Side-chain swaps in a minibinder against a VRR-NUC domain-containing protein

Target, a VRR-NUC domain-containing protein: MSTNPFYKYLTKEDKLQHRIISYLQYQHPKILFTHVPNEGKRSKFERYKFKYLGAKAGVPDILIFYANNKHNGLAIELKVGYNKPTAHQKEWLEKLKQCGWSTYCINDYDMCIDIINSYIKNEI

Starting binder: GDDDDELERALERLEEAEEKMQEATMEALNLMIELAKSNGKKKSKQQKILETKAIAKAQAAIQKYQDKQRKIEEMLES

Co-folded model of the target and the binder:
């Protein structure tokens, strides 16, 4: 198959998120997860959705609405390279932690998959 | 053709489901955070019901979105 024509428009974070979503859909099809668009890299339509939904600055990229024995859900903020979470992203992760969620900021595919699997197995 | 029109309609419905999923997700998150501000205080029965209902609404919206993603994948495999 030839190169996907949309590939050149994807950021490194978008590609990481796509890999994780594909893993979840294939390996854990019953896990309910959601994502929040990155307003800085989104299409015109996605920016309109962000504004309409009331400014979701800092909401974690992946939210797994699946309670395990230890936590009420799993939230993962994705980063690439040396990028750090913004102040709003840190606030969201802390607020969710106070709500009993397991929270992470991850820049690596294998680490993210390990965390998701450990969460599902009640190891974290 | 008719197949292209069906795919376009399915993609349009997927976008609508995504909007509903994100809206329900934000409602559930905001409610959970609001109710957590009373940490150290017992949640009332009404507050527990509201929180449970918001989470269930988000879960249902997520399920609908994921079902529509799968339908599109099946259409593309055909």
């Amino acid at each position: 198959m030839s190169t996907n024509p949309f590939y050149k428009y994807l950021t490194k974070e978008d590609k990481l998120q796509h890999r994780i979503i594909s893993y979840l859909q294939y390996q854990h099809p019953k896990i309910l997860f959601t994502h929040v668009p990155n307003e800085g890299k989104r299409s015109k339509f996605e920016r309109y959705k962000f504004k309409y939904l009331g400014a979701k600055a800092g909401v974690p990229d992946i939210l797994i609405f699946y309670a395990n024995n230890k936590h009420n859900g799993l939230a993962i903020e994705l980063k690439v390279g040396y990028n750090k979470p913004t102040a709003h992203q840190k606030e969201w992760l802390e607020k969710l932690k106070q709500c009993g969620w397991s929270t992470y900021c991850i820049n690596d595919y294998d680490m993210c998959i390990d965390i998701i699997n450990s969460y599902i197995k009640n190891e974290i | 053709g008719d197949d292209d029109d069906e795919l376009e309609r399915a993609l349009e419905r997927l976008e609508e489901a995504e909007e509903k999923m994100q809206e329900a997700t934000m409602e559930a998150l905001n409610l959970m955070i609001e109710l957590a501000k009373s940490n150290g205080k017992k949640k009332s029965k009404q507050q527990k019901i509201l929180e449970t209902k918001a989470i269930a609404k988000a879960q249902a919206a997520i399920q609908k979105y994921q079902d529509k993603q799968r339908k599109i994948e099946e259409m593309l495999e055909s």

Every structure and binding outcome here is computed, and none has been measured.

1. Q: Met21, in the binder's first helix, rests against Thr34 on a target strand. What does p.Met21Thr do? A: Predicted binding is essentially unchanged, so the starting design remains the running best. The shorter threonine only grazes target Thr34, which suggests that methionine's reach adds little here.

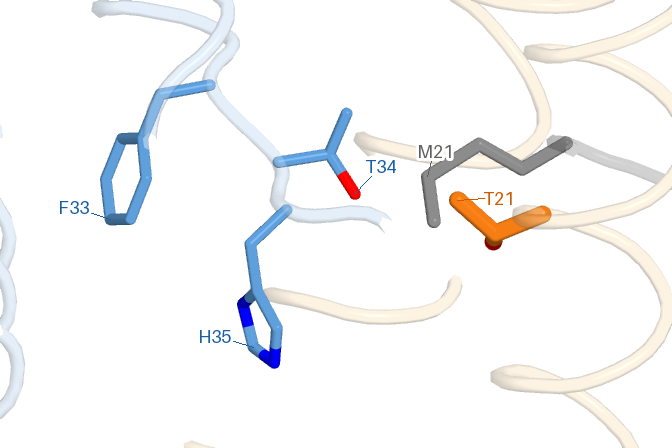
The p.Met21Thr swap beside target Phe33, Thr34 and His35, with the old side chain gray, the new one orange and target residues blue. The close-ups each come from a single predicted structure, whose polar contacts are dashed; the description keeps to bonds found in a majority of the models.

2. Q: In the same helix, binder Thr25 lies against target Thr34 and Phe65, while binder Ala36 just brushes target Cys99. How does p.Thr25Ala with p.Ala36Asn fare? A: The modelled interface holds level, and neither swap is kept. Ala25 retains only target Phe65, while Asn36 meets target Cys99 and hydrogen-bonds to the backbone of target Gln98. A loss and a gain may cancel, or both may be minor.

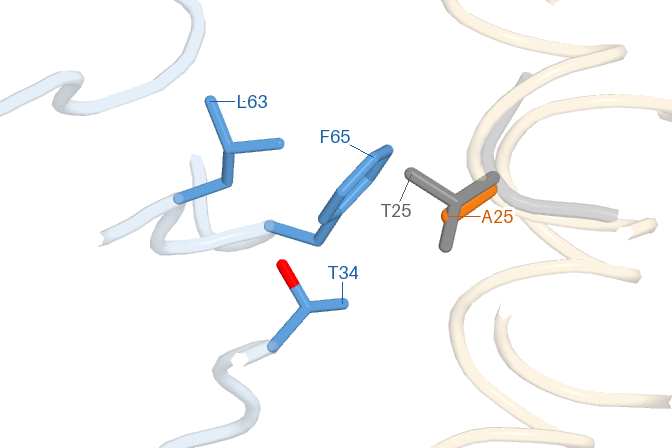
The p.Thr25Ala swap near target Thr34, Leu63 and Phe65.

3. Q: Binder Leu29, also in the first helix, nestles against the target's aromatic Phe65 and Trp92. What follows from p.Leu29Trp? A: The variant is far less likely to bind, by the model, and is dropped. It cannot be placed on the target with confidence. Tryptophan is hydrophobic, but its rigid double ring is probably too large for the space leucine fills.

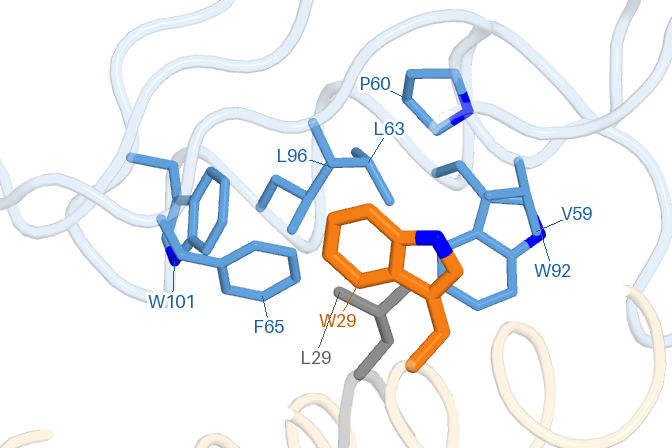
The p.Leu29Trp swap among target Val59, Leu63, Phe65, Trp92, Leu96 and Trp101.

4. Q: What happens when that same binder leucine, next to target Phe65 and Trp92, undergoes p.Leu29Ile? A: This variant is predicted to bind worse, so leucine stays. Isoleucine keeps both aromatic partners and adds target Leu63, so the contacts alone do not explain the decline. It matches leucine in size but branches nearer the backbone, which may suit the site or the helix less well.

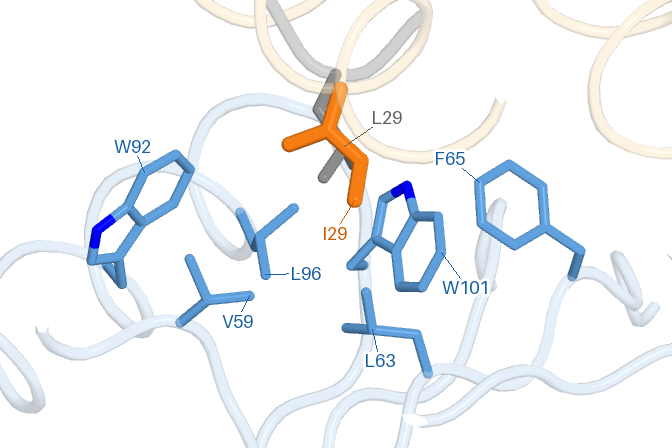
The p.Leu29Ile swap among target Leu63, Phe65, Trp92 and Trp101.

5. Q: Binder Ala36 makes only glancing contact with Cys99 on a target helix. Does p.Ala36Ser matter? A: Expected affinity stays about the same, and the swap is not kept. Serine likewise just skims target Cys99. Its hydroxyl probably sits on too short a side chain to find a partner.

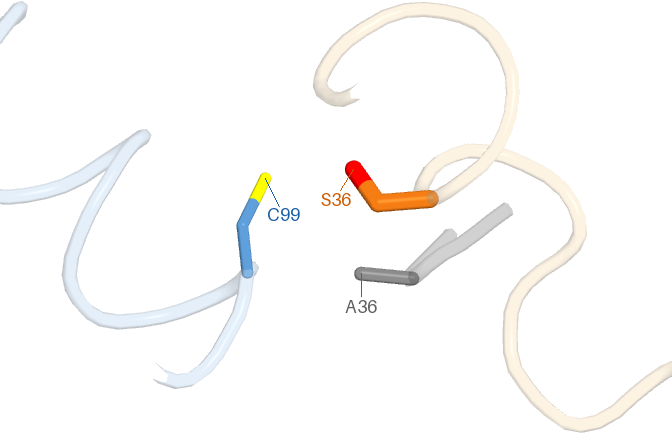
The p.Ala36Ser swap beside target Cys99.

6. Q: Binder Ile33 touches target Trp92 and Lys95. In the binder's second helix, Gln66 lies against target Phe33 and hydrogen-bonds to its backbone. What comes of p.Ile33Val with p.Gln66Met? A: The model sees no real change in binding, and the running best stands. Val33 keeps the same partners, while Met66 gives up the hydrogen bond and lies against target Leu32 and Phe33. Nonpolar contact may make up for the lost bond.

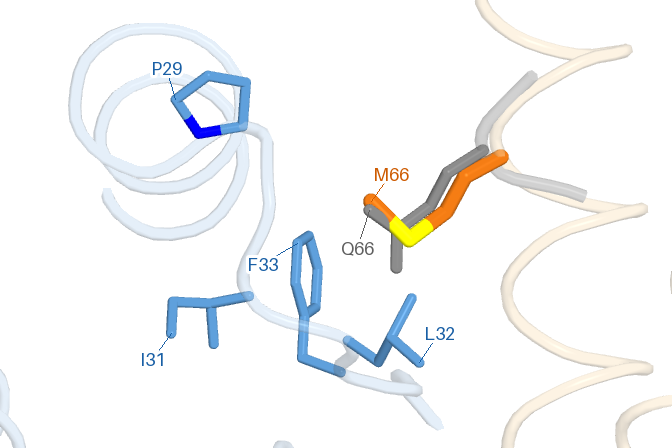
The p.Gln66Met swap near target Pro29, Ile31, Leu32 and Phe33.

7. Q: Gln22, in the binder's first helix, leans on Pro37 in a target loop. What is the effect of p.Gln22Leu? A: The variant is about as likely to bind, by the model, and is set aside. Leucine contacts target Lys49 and Leu53 instead, apparently trading one modest contact surface for another.

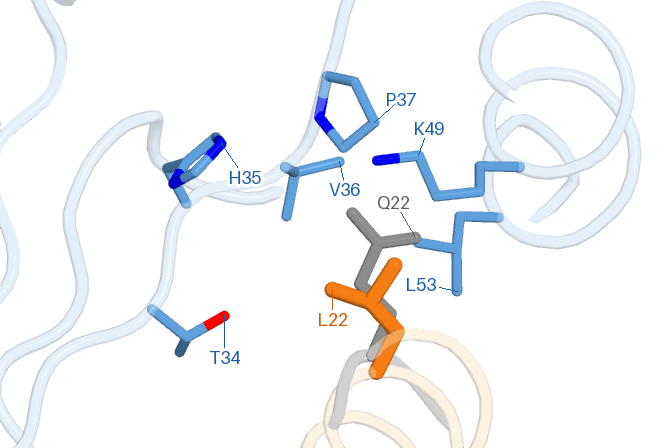
The p.Gln22Leu swap near target Pro37, Lys49 and Leu53.

8. Q: Binder Glu19 in the first helix touches target Lys49, and binder Glu73 in the second grazes target Gln25. How does p.Glu19Arg with p.Glu73Ile compare? A: Predicted binding holds steady, and both glutamates stay. Arg19 finds no lasting partner, perhaps because it shares the lysine's positive charge, and Ile73 only brushes target Tyr26. Both positions seem peripheral.

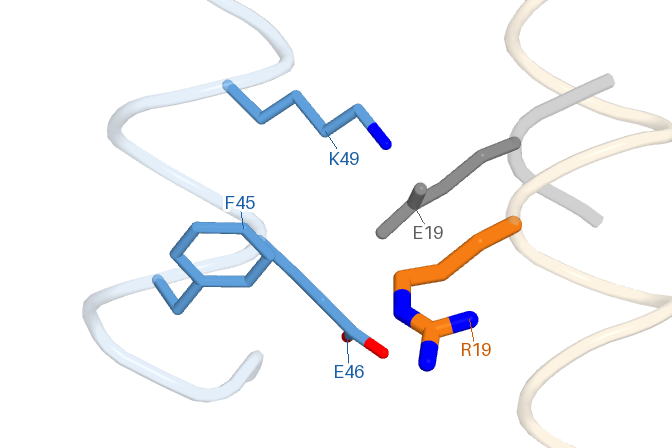
The p.Glu19Arg swap near target Phe45, Glu46 and Lys49.

9. Q: Binder Leu29 still sits against target Phe65 and Trp92. What does p.Leu29Glu bring? A: The swap is expected to reduce affinity sharply and is discarded. The model finds no reliable binding arrangement. Burying a carboxylate among hydrophobic side chains would strip away its water without supplying a compensating charge, a likely cause.

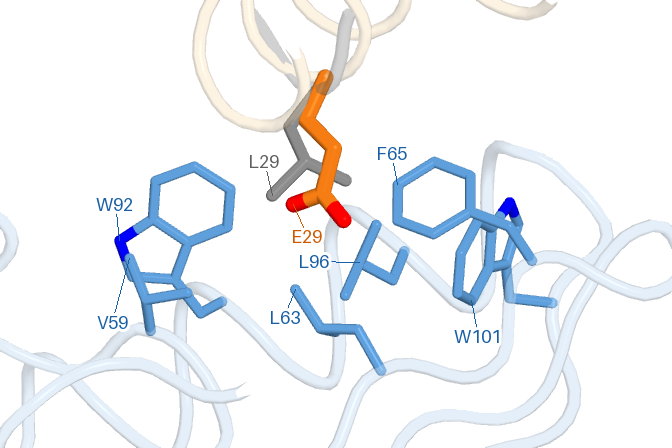
The p.Leu29Glu variant laid onto the earlier design's pose, among target Leu63, Phe65, Trp92 and Trp101.

10. Q: In the binder's first helix, Leu11 has no regular contact with the target, and Ala36 skims target Cys99. What results from p.Leu11Tyr with p.Ala36Gln? A: The modelled interface improves, and this variant becomes the running best, carrying both swaps forward. Tyr11 also stays clear of the target. Gln36 lies along target Gln98 and Cys99 and hydrogen-bonds to the Gln98 backbone. Asparagine made that bond in variant 2 without a net gain, so glutamine's extra reach may help, but neither swap here is tested alone.

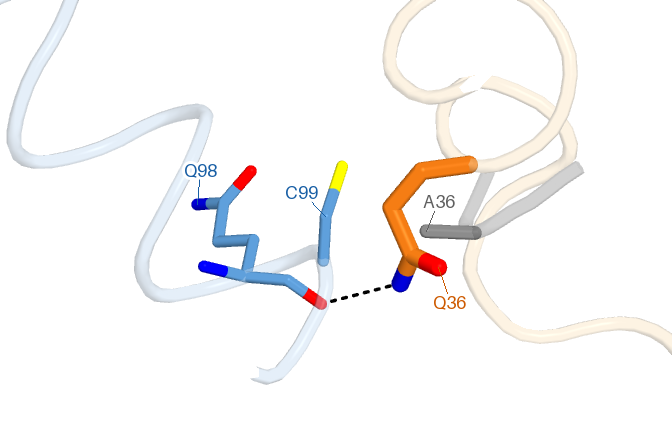
The p.Ala36Gln swap beside target Gln98 and Cys99.

11. Q: In the running best, binder Met26 touches target Ala55, Val59 and Trp92, and binder Leu29, a helical turn away, touches target Phe65, Trp92 and Trp101. What about p.Met26Ile with p.Leu29Phe? A: The variant is predicted to bind much worse and is not kept. Ile26 meets target Lys56 and Val59 but loses Trp92, while Phe29 adds target Leu63 and Leu96. Further along, binder Met32 loses target Trp101, and binder Gln36 loses its hydrogen bond and its contact with target Cys99. The ring may wedge this end of the helix away, though the swap at 26 could share the blame.

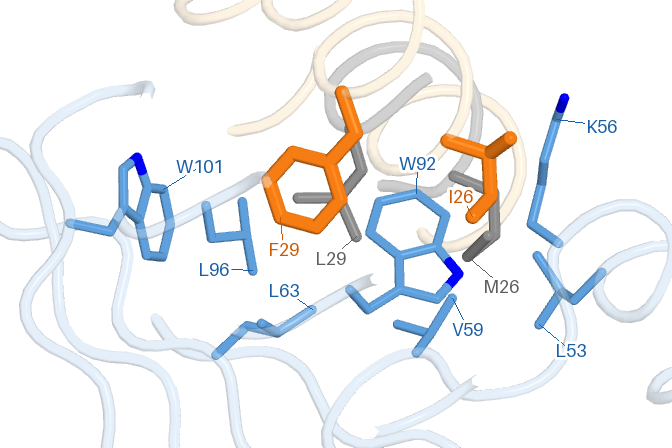
The p.Met26Ile and p.Leu29Phe swaps among target Lys56, Val59, Leu63, Trp92, Leu96 and Trp101.

12. Q: Ala28, in the binder's first helix, only just reaches target Phe65. What does p.Ala28Phe do? A: It is expected to enhance affinity, and the variant becomes the running best. The new ring settles against target Phe65. Binder Ile55 now touches that residue too, and binder Met32 gains target Cys99, while binder Leu29 loses target Phe65 and Trp101. Phenylalanine probably fills space that alanine leaves open, covering an aromatic surface.

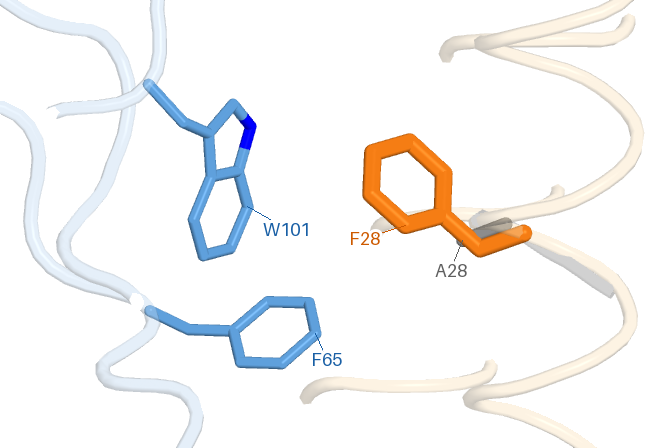
The p.Ala28Phe swap beside target Phe65 and Trp101.

13. Q: Ile62, in the binder's second helix, contacts target Leu32, Phe33, Thr34 and Phe65. How does p.Ile62Met fare? A: The modelled interface deteriorates badly, so isoleucine stays. Methionine touches only target Phe33 and His35, and the binder shifts. Binder Met21 moves from target Thr34 to His35, binder Thr25 loses target Phe65, and binder Gln22 loses a hydrogen bond to the target His35 backbone. New contacts with target Pro5 and Pro37 do not compensate. Isoleucine's compact, branched shape probably holds the binder in register.

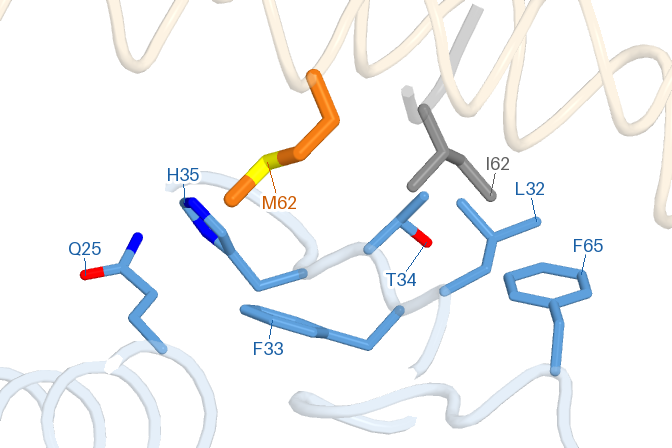
The p.Ile62Met swap near target Leu32, Phe33, Thr34, His35 and Phe65.

14. Q: In the running best, binder Gln22 hydrogen-bonds to the backbone of target His35 and touches target Tyr48. What follows from p.Gln22Asn? A: Predicted binding hardly moves, and the swap is left behind. The shorter amide loses that bond and meets target Phe50, while binder Met26 picks up target Ala55. Like the leucine variant, this suggests that position 22 can make do with different partners.

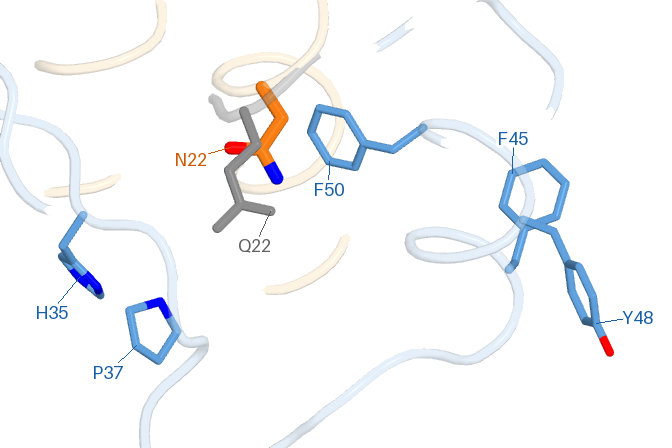
The p.Gln22Asn swap near target His35, Tyr48 and Phe50.

15. Q: In the binder's first helix, Glu8 makes no lasting target contact, and Met32 lies against target Cys99 and Trp101. What comes of p.Glu8Ile with p.Met32Glu? A: By the model, the variant is much less likely to bind, and it is dropped. Ile8 remains off the interface, and Glu32 merely grazes target Cys99. Binder Gln22 and Gln36 lose their hydrogen bonds to the target backbone, and binder Met26 loses target Lys56. A charge on this nonpolar patch is the likelier cause, although the swaps are not separated.

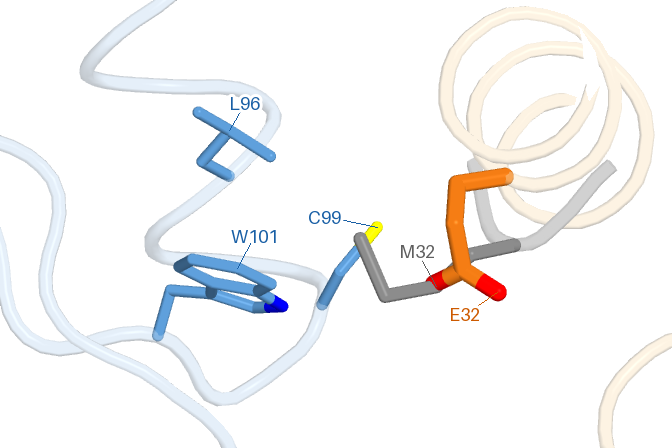
The p.Met32Glu swap near target Leu96, Cys99 and Trp101.

16. Q: Ala10, early in the binder's first helix, has no persistent contact with the target. Does p.Ala10Leu matter? A: The variant is predicted to bind far worse, so alanine stays. Leu10 is also away from the target, yet binder Thr25 and Ile55 lose target Phe65 and binder Ile62 loses target Phe33, while binder Leu29 gains target Leu63. No direct contact explains this. The larger side chain might disturb how the binder's helices fit together.

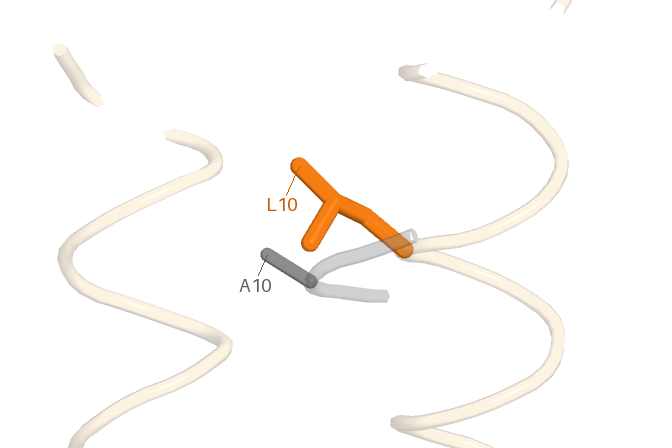
The p.Ala10Leu swap, with no target residue close enough to be drawn.

17. Q: Binder Glu18 in the first helix hydrogen-bonds to target His35, and binder Gln63 in the second touches target Leu32. What is the effect of p.Glu18Leu with p.Gln63Tyr? A: The modelled interface is neither better nor worse overall, and the running best is retained. Leu18 trades the hydrogen bond for contact with target Pro37, Tyr63 stays on target Leu32, and binder Gln22 loses its bond to the target His35 backbone. These polar links appear dispensable, or else nonpolar contact offsets their loss.

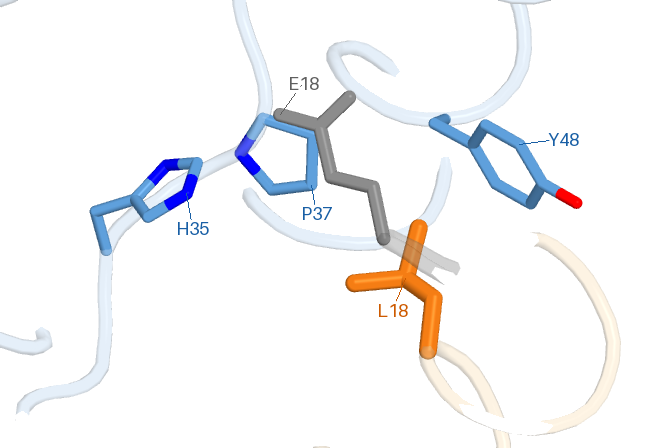
The p.Glu18Leu swap near target His35, Pro37 and Tyr48.

The best design overall is variant 12, which carries p.Leu11Tyr, p.Ala28Phe and p.Ala36Gln. It is predicted to bind far better than the starting binder, with a confidently modelled interface.

Final binder: GDDDDELERAYERLEEAEEKMQEATMEFLNLMIELQKSNGKKKSKQQKILETKAIAKAQAAIQKYQDKQRKIEEMLES

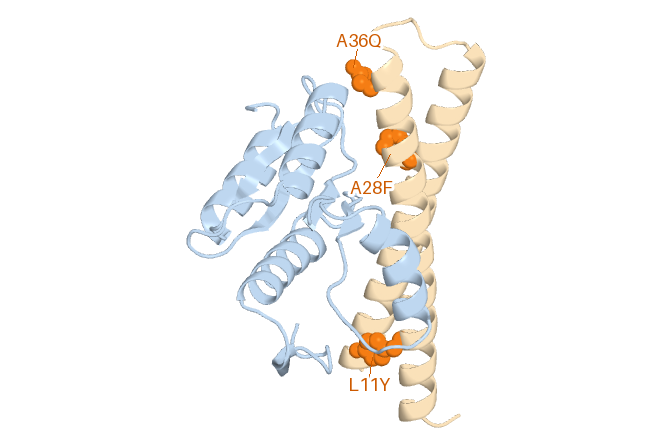
The whole final complex, with the target pale blue, the binder pale orange and side chains that differ from the start as orange spheres.

For this target, the predictions favor closely fitted hydrophobic side chains on two surfaces: the patch around target Phe65, Trp92 and Trp101, and the stretch from target Leu32 to Thr34. On the first, they favor phenylalanine at binder position 28 and leucine at 29. Methionines at binder positions 26 and 32 are best retained, though each is changed only alongside another swap. On the second, they favor isoleucine at binder position 62. At the rim, glutamine at binder position 36 reaches the target Gln98 backbone and is favored together with Tyr11 in the binder.

Binder positions 18, 19, 21, 22, 25, 33, 63, 66 and 73 tolerate the swaps tried, several of them in pairs, without a predicted gain. The predictions argue against bulky rings or altered branching at binder position 29, negative charge at 29 and probably 32, methionine at 62, and leucine at 10, even though that position lies away from the target.